Editing a minibinder against a polyketide cyclase

Target, a polyketide cyclase from Pseudomonadota: MSFMADDCVFEANAGPDVSGTVFRGRDEVRRGFMRAWQAFPDARWSDARHFISGDRGCSEWIFSGTGVDGKIIEVAGCDLFRFQGDKIAVKNSFRKHRS

Starting binder, 93 residues: DDDDDDDDDDDEQFYKQLLHLALIALLRKFSRKDSSVDEVFDELVSILEEAFDEKDTYEELMKEMKYVKDKLEGGKISAEEFIDEMWDILISQ

The two are predicted to dock like this:
């Protein structure tokens, strides 16, 4: 967690709010990351491409995994980053929804 | 910090999150010329040393990472391509 700001924010790809489920501060953000892995123990982020522009960054990837209900998902998605100084202040995650 | 969950969780998957954060933060430092290639490389190595106990796994990853570092220093790949290849080595397993 040393790369995250003390007052960092993780905005998950899903949840009840406009920005999904929002985790604030290093402790909540750490727990949010752990919950994502628990939902998809075989989660994989592949074909990643990254870029940085000023105080913003992006990681684009393909997410795949098997949910606890046995459903297999494979979707494109991304993380949008905002920096504060040398640290990540916000990680904002998105995934495609397949209907 | 939920200590109970850390001991029972997929530690391998959690370190991949830390490496992802590290790769992005270091890419930004490098693009701003705030860090040298050697400093970025050393920081990634430090994270691996904390994540892996097995010397053979660690040495194999170091060999792959050094090859990619050499390509960056030789001007064969960009900073973004360096991070993409590091992702493949460290995270996409």
């Amino acid at each position: 967690m040393s790369f995250m700001a003390d007052d960092c924010v993780f905005e998950a790809n899903a949840g009840p709010d406009v920005s999904g489920t929002v985790f604030r501060g290093r402790d909540e953000v750490r727990r949010g990351f752990m919950r994502a892995w628990q939902a998809f123990p075989d989660a994989r982020w592949s074909d990643a491409r990254h870029f940085i522009s000023g105080d913003r960054g992006c990681s684009e990837w393909i997410f795949s995994g098997t949910g606890v209900d046995g459903k297999i998902i494979e979707v494109a998605g991304c993380d949008l980053f905002r920096f504060q100084g040398d640290k990540i202040a916000v990680k904002n995650s998105f995934r495609k929804h397949r209907s | 910090d939920d200590d109970d969950d850390d001991d029972d969780d997929d530690d391998e998957q959690f370190y991949k999150q830390l490496l992802h954060l590290a790769l992005i933060a270091l890419l930004r430092k490098f693009s701003r010329k705030d860090s040298s290639v050697d400093e970025v490389f050393d920081e990634l190595v430090s994270i691996l040393e904390e994540a892996f106990d097995e010397k053979d796994t660690y040495e194999e990853l170091m060999k792959e990472m050094k090859y990619v570092k050499d390509k960056l220093e030789g001007g064969k790949i960009s900073a973004e391509e360096f991070i993409d290849e590091m992702w493949d080595i460290l995270i996409s397993q």

The site combined a target helix (R30, F33, M34, W37), strands (including W45, H50, I52, F81, F83 and I88) and loops (including M1, F3, M4 and D86). The binder's second helix ran across most of this surface, while its fifth helix lay against the target from W45 to H50. All structures and binding effects described here were computed, and none was measured. Each variant was compared with the template, the best design up to that point.

1. The first variant combined Q to R at position 13, F to L at position 14 and R to L at position 28, and predicted binding was essentially unchanged. Binder R13 still touched target W37 but lacked the earlier backbone hydrogen bond to it, and the smaller L14 reached target M34 but not R30. Binder L28 stayed against target I52 and F83, although it could not replace arginine's hydrogen bonds to the G54 and G85 backbones. Binder R32 now bonded to target G85, perhaps compensating. The starting design remained the template.

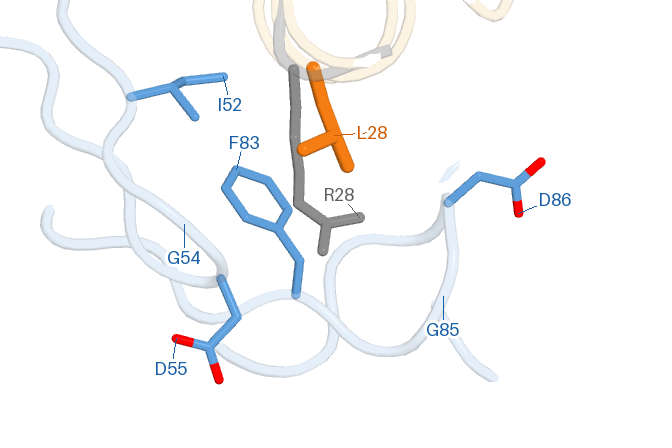
R to L at position 28 near target I52, G54, F83 and G85, with the old side chain gray, the new one orange and target residues blue. Throughout, dashed lines are the polar contacts of just the one model drawn; the discussion ignores those that don't recur across predictions.

2. Changing L to D at position 18 made little difference to predicted binding. Leucine had rested on target M1, whereas aspartate hydrogen-bonded to that residue's backbone. The exposed end of a chain can plausibly accept either kind of partner. The edit was set aside.

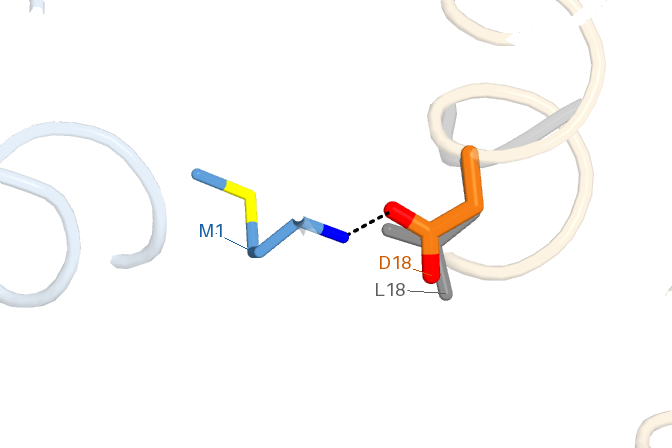
L to D at position 18 beside target M1.

3. With I to A at position 83, predicted binding was stronger. Both side chains touched target H50, so the extra bulk of isoleucine appeared unnecessary. Elsewhere, binder F14 gained contact with target F33, and binder S92 with target S46. Alanine favors helices and may have let the fifth helix settle more comfortably. This variant became the template.

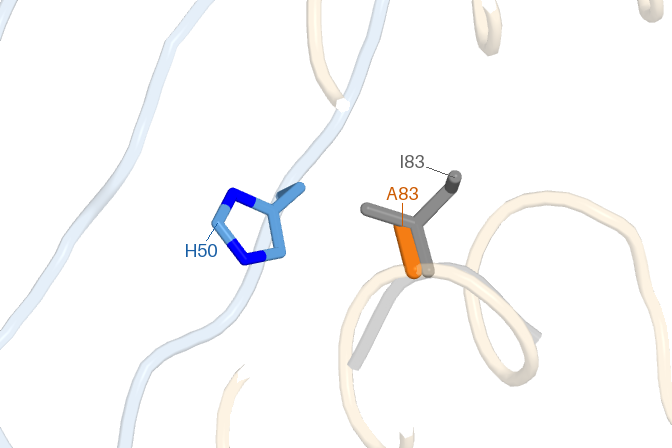
I to A at position 83 beside target H50.

4. S to A at position 92 left predicted binding about level. Serine, in a loop at the binder's end, had made a backbone hydrogen bond to target R44 and touched S46, while alanine only grazed R44. These peripheral contacts apparently mattered little, and the template was retained.

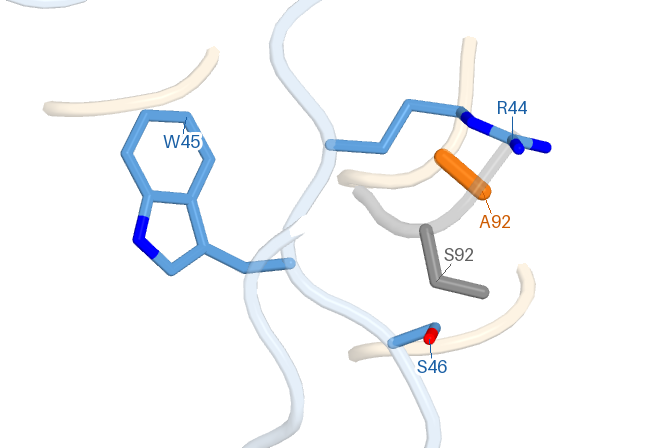
S to A at position 92 near target R44, W45 and S46.

5. Together, L to F at position 21, A to Q at position 22 and E to Q at position 80 were predicted to destabilize the complex severely. In the template, binder L21 had nestled among target M4, F33 and I88, A22 had faced target F3, and E80 had touched target F51 and bonded to the I52 backbone. The variant could not be placed reliably, so its contacts were unknown. Enlarging neighboring residues against a hydrophobic surface may have caused crowding, but no single edit could be blamed. All were dropped.

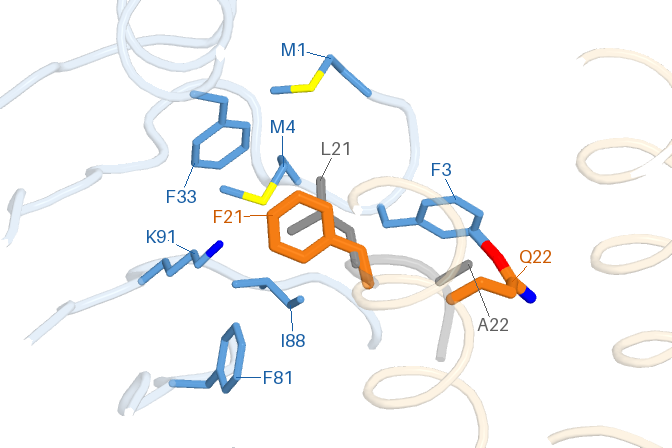
L to F at position 21 and A to Q at position 22 near target F3, M4, F33 and I88.

6. Predicted binding was weaker after K to R at position 16. Lysine had only brushed target W37, and arginine made no consistent contact with the target. So small a difference in contacts did not explain the loss. Lysine stayed.

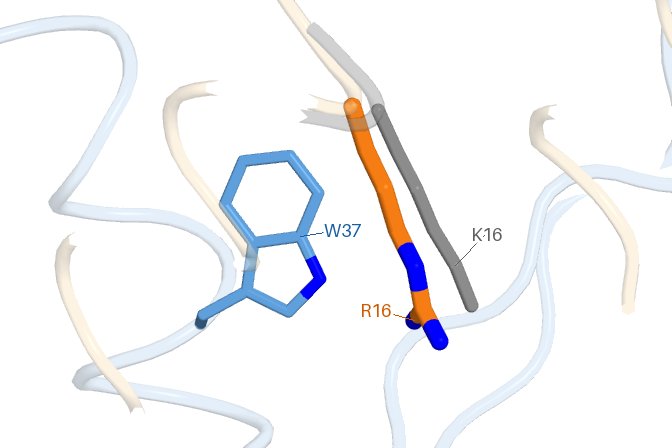
K to R at position 16 near target W37.

7. D to N at position 84 was predicted to destabilize the complex. Asparagine preserved the hydrogen bond to the target H50 backbone and the contact with R49, but no longer lay against H50. Since the two side chains are similar in size, the lost negative charge may have mattered beside the positive target R49, although no salt bridge had been modelled there. Aspartate was kept.

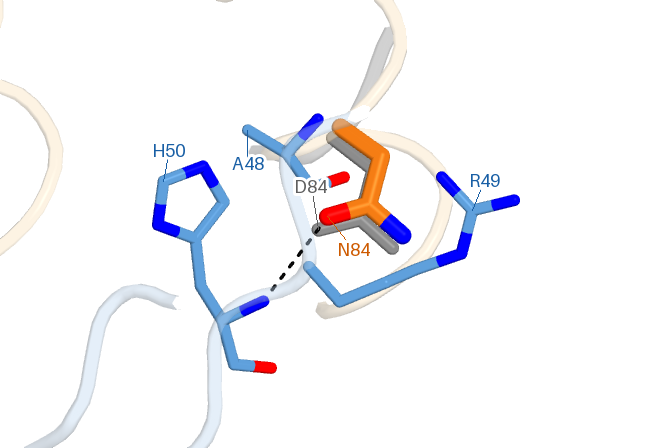
D to N at position 84 near target A48, R49 and H50.

8. A variant with A to S at position 25, L to V at position 27 and R to L at position 28 had weaker predicted binding. Binder S25 still met target F3 and added a hydrogen bond to the D86 backbone, while V27 still touched target I52. Binder L28 again gave up the bonds to target G54 and G85, and binder R32 took them over. Because the position 28 edit had appeared in a neutral combination earlier, suspicion fell on serine and valine, both poorer helix formers than the residues they replaced. Neither was tested alone, and the template stood.

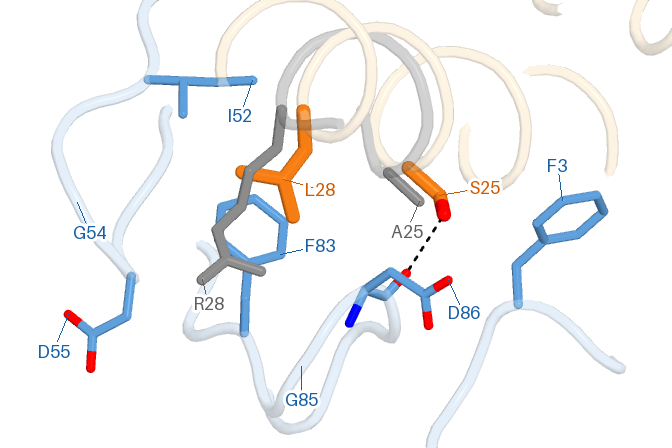
R to L at position 28 and A to S at position 25 near target F3, I52, F83 and D86.

9. Exchanging I to L at position 91 weakened predicted binding. Either side chain made only glancing contact with target W45. Farther away, binder F14 lost target F33 and binder S92 lost target S46, which suggested an indirect change in how the binder sat. The edit was discarded.

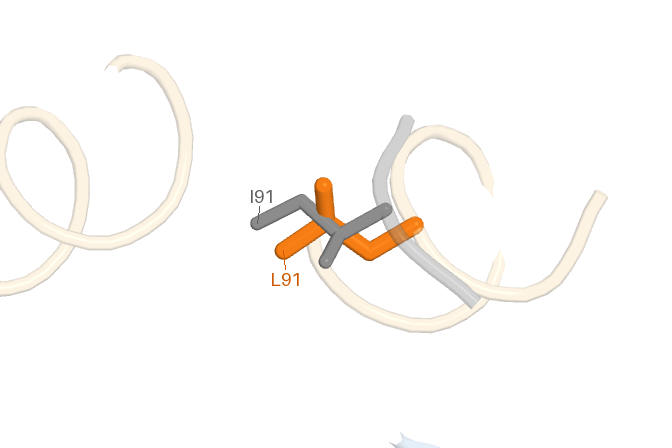
I to L at position 91, with no target residue near enough to be drawn.

10. D to P at position 2, Q to I at position 17 and L to D at position 18 were jointly predicted to stabilize the complex. Position 2 had no lasting target contact before or after. Binder I17 kept glutamine's contacts with target F33 and W37 but gave up its hydrogen bond to K91, and binder D18 again bonded to the target M1 backbone. A nonpolar side chain against aromatic rings was a plausible source of the gain, especially as the position 18 edit had been neutral alone, but this variant did not isolate it. All three edits entered the template.

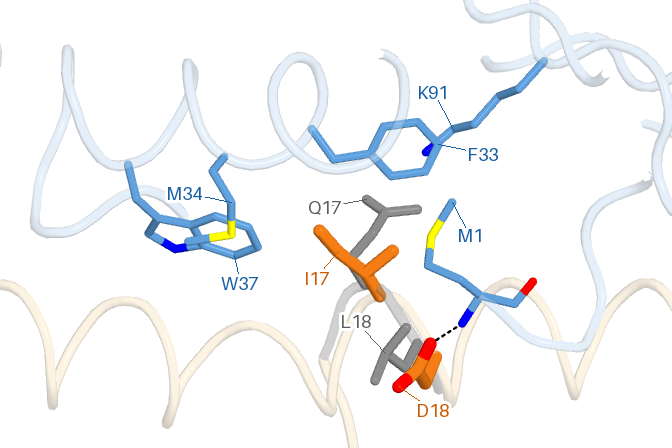
Q to I at position 17 and L to D at position 18 near target M1, F33, W37 and K91.

11. On the updated template, S to A at position 92 had no appreciable effect on predicted binding. Alanine held the contact with target S46 and lost the backbone hydrogen bond to R44, a further sign that this bond was dispensable. Serine remained.

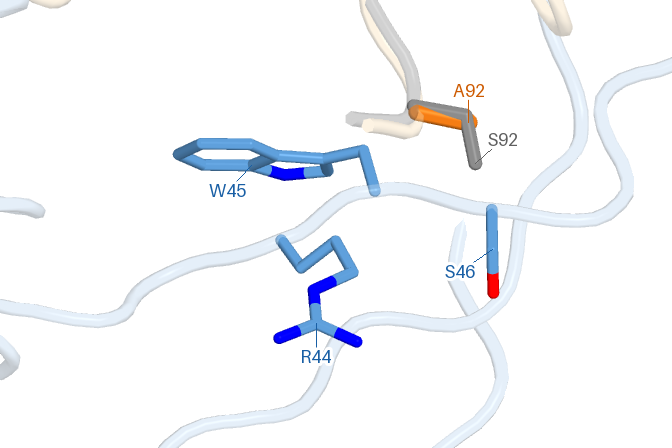
S to A at position 92 beside target R44, W45 and S46.

12. E to L at position 43 gave weaker predicted binding. Glutamate, on the binder's third helix, had touched target F3, but leucine made no persistent target contact. Glutamate's longer reach may have served better at this edge, where added hydrophobicity found no partner. The edit was not kept.

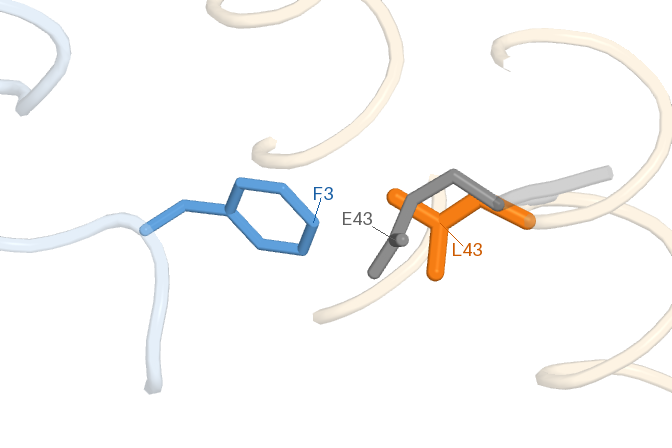
E to L at position 43 near target F3.

13. Predicted binding became stronger with W to H at position 87. Histidine kept the contacts with target W45, A48 and H50, while losing the one with W61 and the hydrogen bond to the W45 backbone. Meanwhile, binder H20 and D84 each gained a hydrogen bond to target H50. The smaller ring may have left room for these polar groups to align. This variant took over as the template.

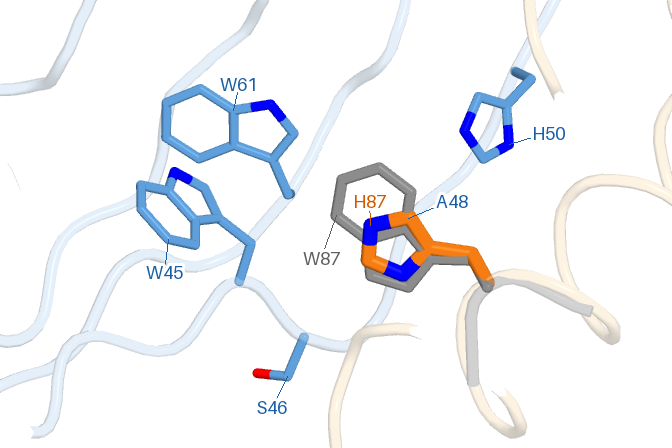
W to H at position 87 among target W45, A48, H50 and W61.

14. After L to V at position 21, predicted binding was much weaker. Leucine had lain against target M4 and I88, whereas valine met F81 and K91. Binder Q13 also lost target W37, and binder F14 lost target R30 and M34. The shorter, branched side chain apparently could not hold the second helix in its former position. Leucine was retained.

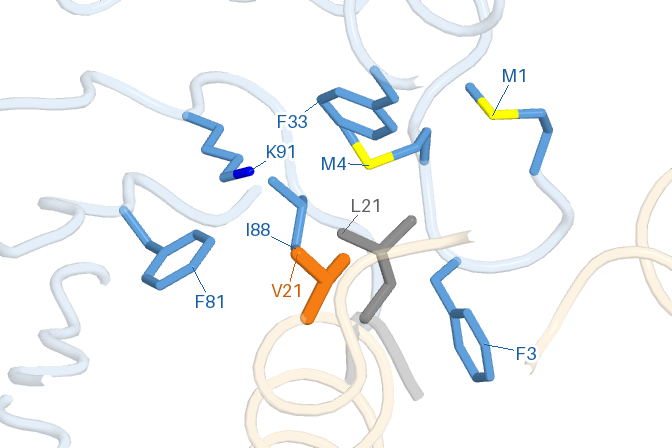
L to V at position 21 near target M4, F81, I88 and K91.

15. A to L at position 22 was predicted to destabilize the complex greatly. Leucine touched target F3 as alanine had, but binder F14 lost target M34, and the hydrogen bonds from binder D18 to target M1 and binder H20 to target H50 disappeared. The larger residue probably displaced the helix, which would also fit the earlier variant with glutamine here. Alanine stayed.

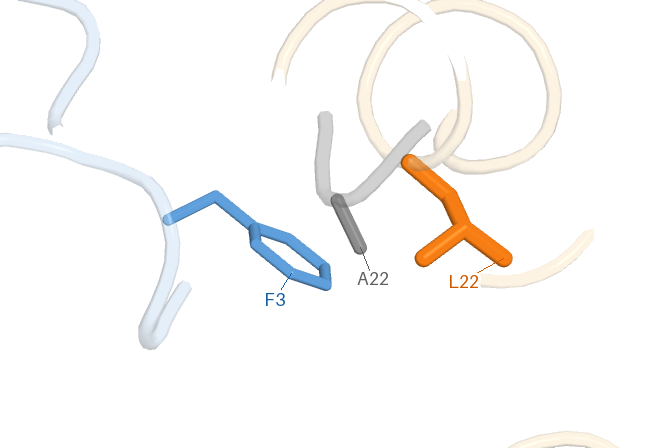
A to L at position 22 beside target F3.

16. S to Q at position 31 left predicted binding much as it was. Both residues only skimmed target I52, so the longer side chain found nothing new to engage. The template did not change.

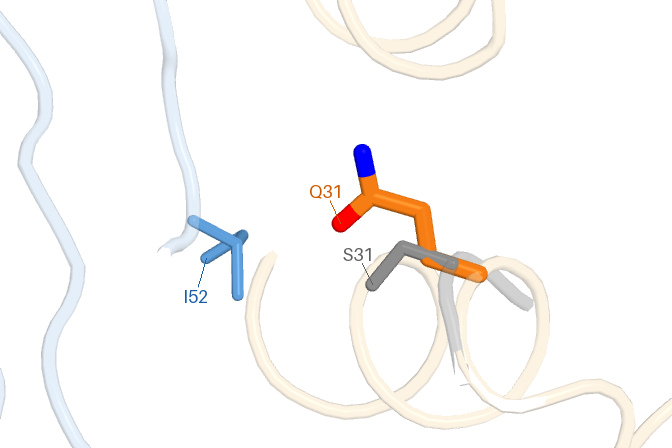
S to Q at position 31 near target I52.

The best design was variant 13, whose predicted binding was much stronger than that of the starting binder and whose interface was modelled with confidence. It carried D to P at position 2, Q to I at position 17, L to D at position 18, I to A at position 83 and W to H at position 87.

Final binder: DPDDDDDDDDDEQFYKIDLHLALIALLRKFSRKDSSVDEVFDELVSILEEAFDEKDTYEELMKEMKYVKDKLEGGKISAEEFADEMHDILISQ

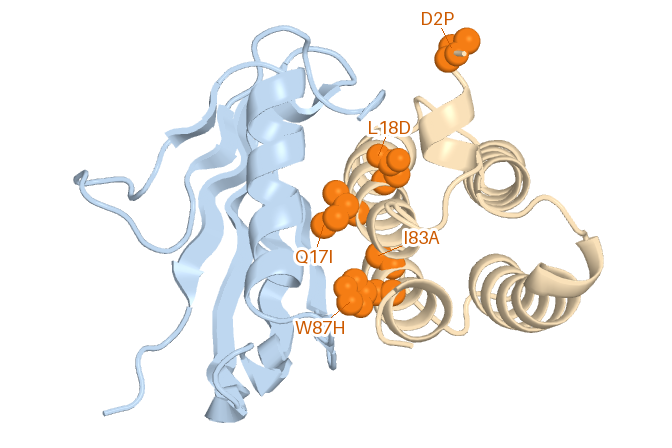
The whole final complex, with the target pale blue, the binder pale orange and side chains that differ from the start shown as orange spheres.

For this target, the predictions favored a closely fitted, largely nonpolar face on the binder's second helix. Its most sensitive positions were 21, where leucine met target M4 and I88, and 22, where a small alanine faced target F3. Binder F14 and I17 covered the target helix around F33 and W37, and binder I24 lay on target F81, F83 and I88, though their individual contributions were not isolated. Around target H50, the predictions favored compact side chains and hydrogen-bonding partners: alanine at binder position 83, aspartate at 84 and histidine at 87, supported by binder H20. Binder positions 18, 31 and 92 tolerated the alternatives tried. The changes to avoid were shortening position 21, enlarging position 22, neutralizing position 84 and restoring bulk at 83 or 87. Even the peripheral binder residues K16, E43 and I91 were better left alone, since their replacements all weakened predicted binding.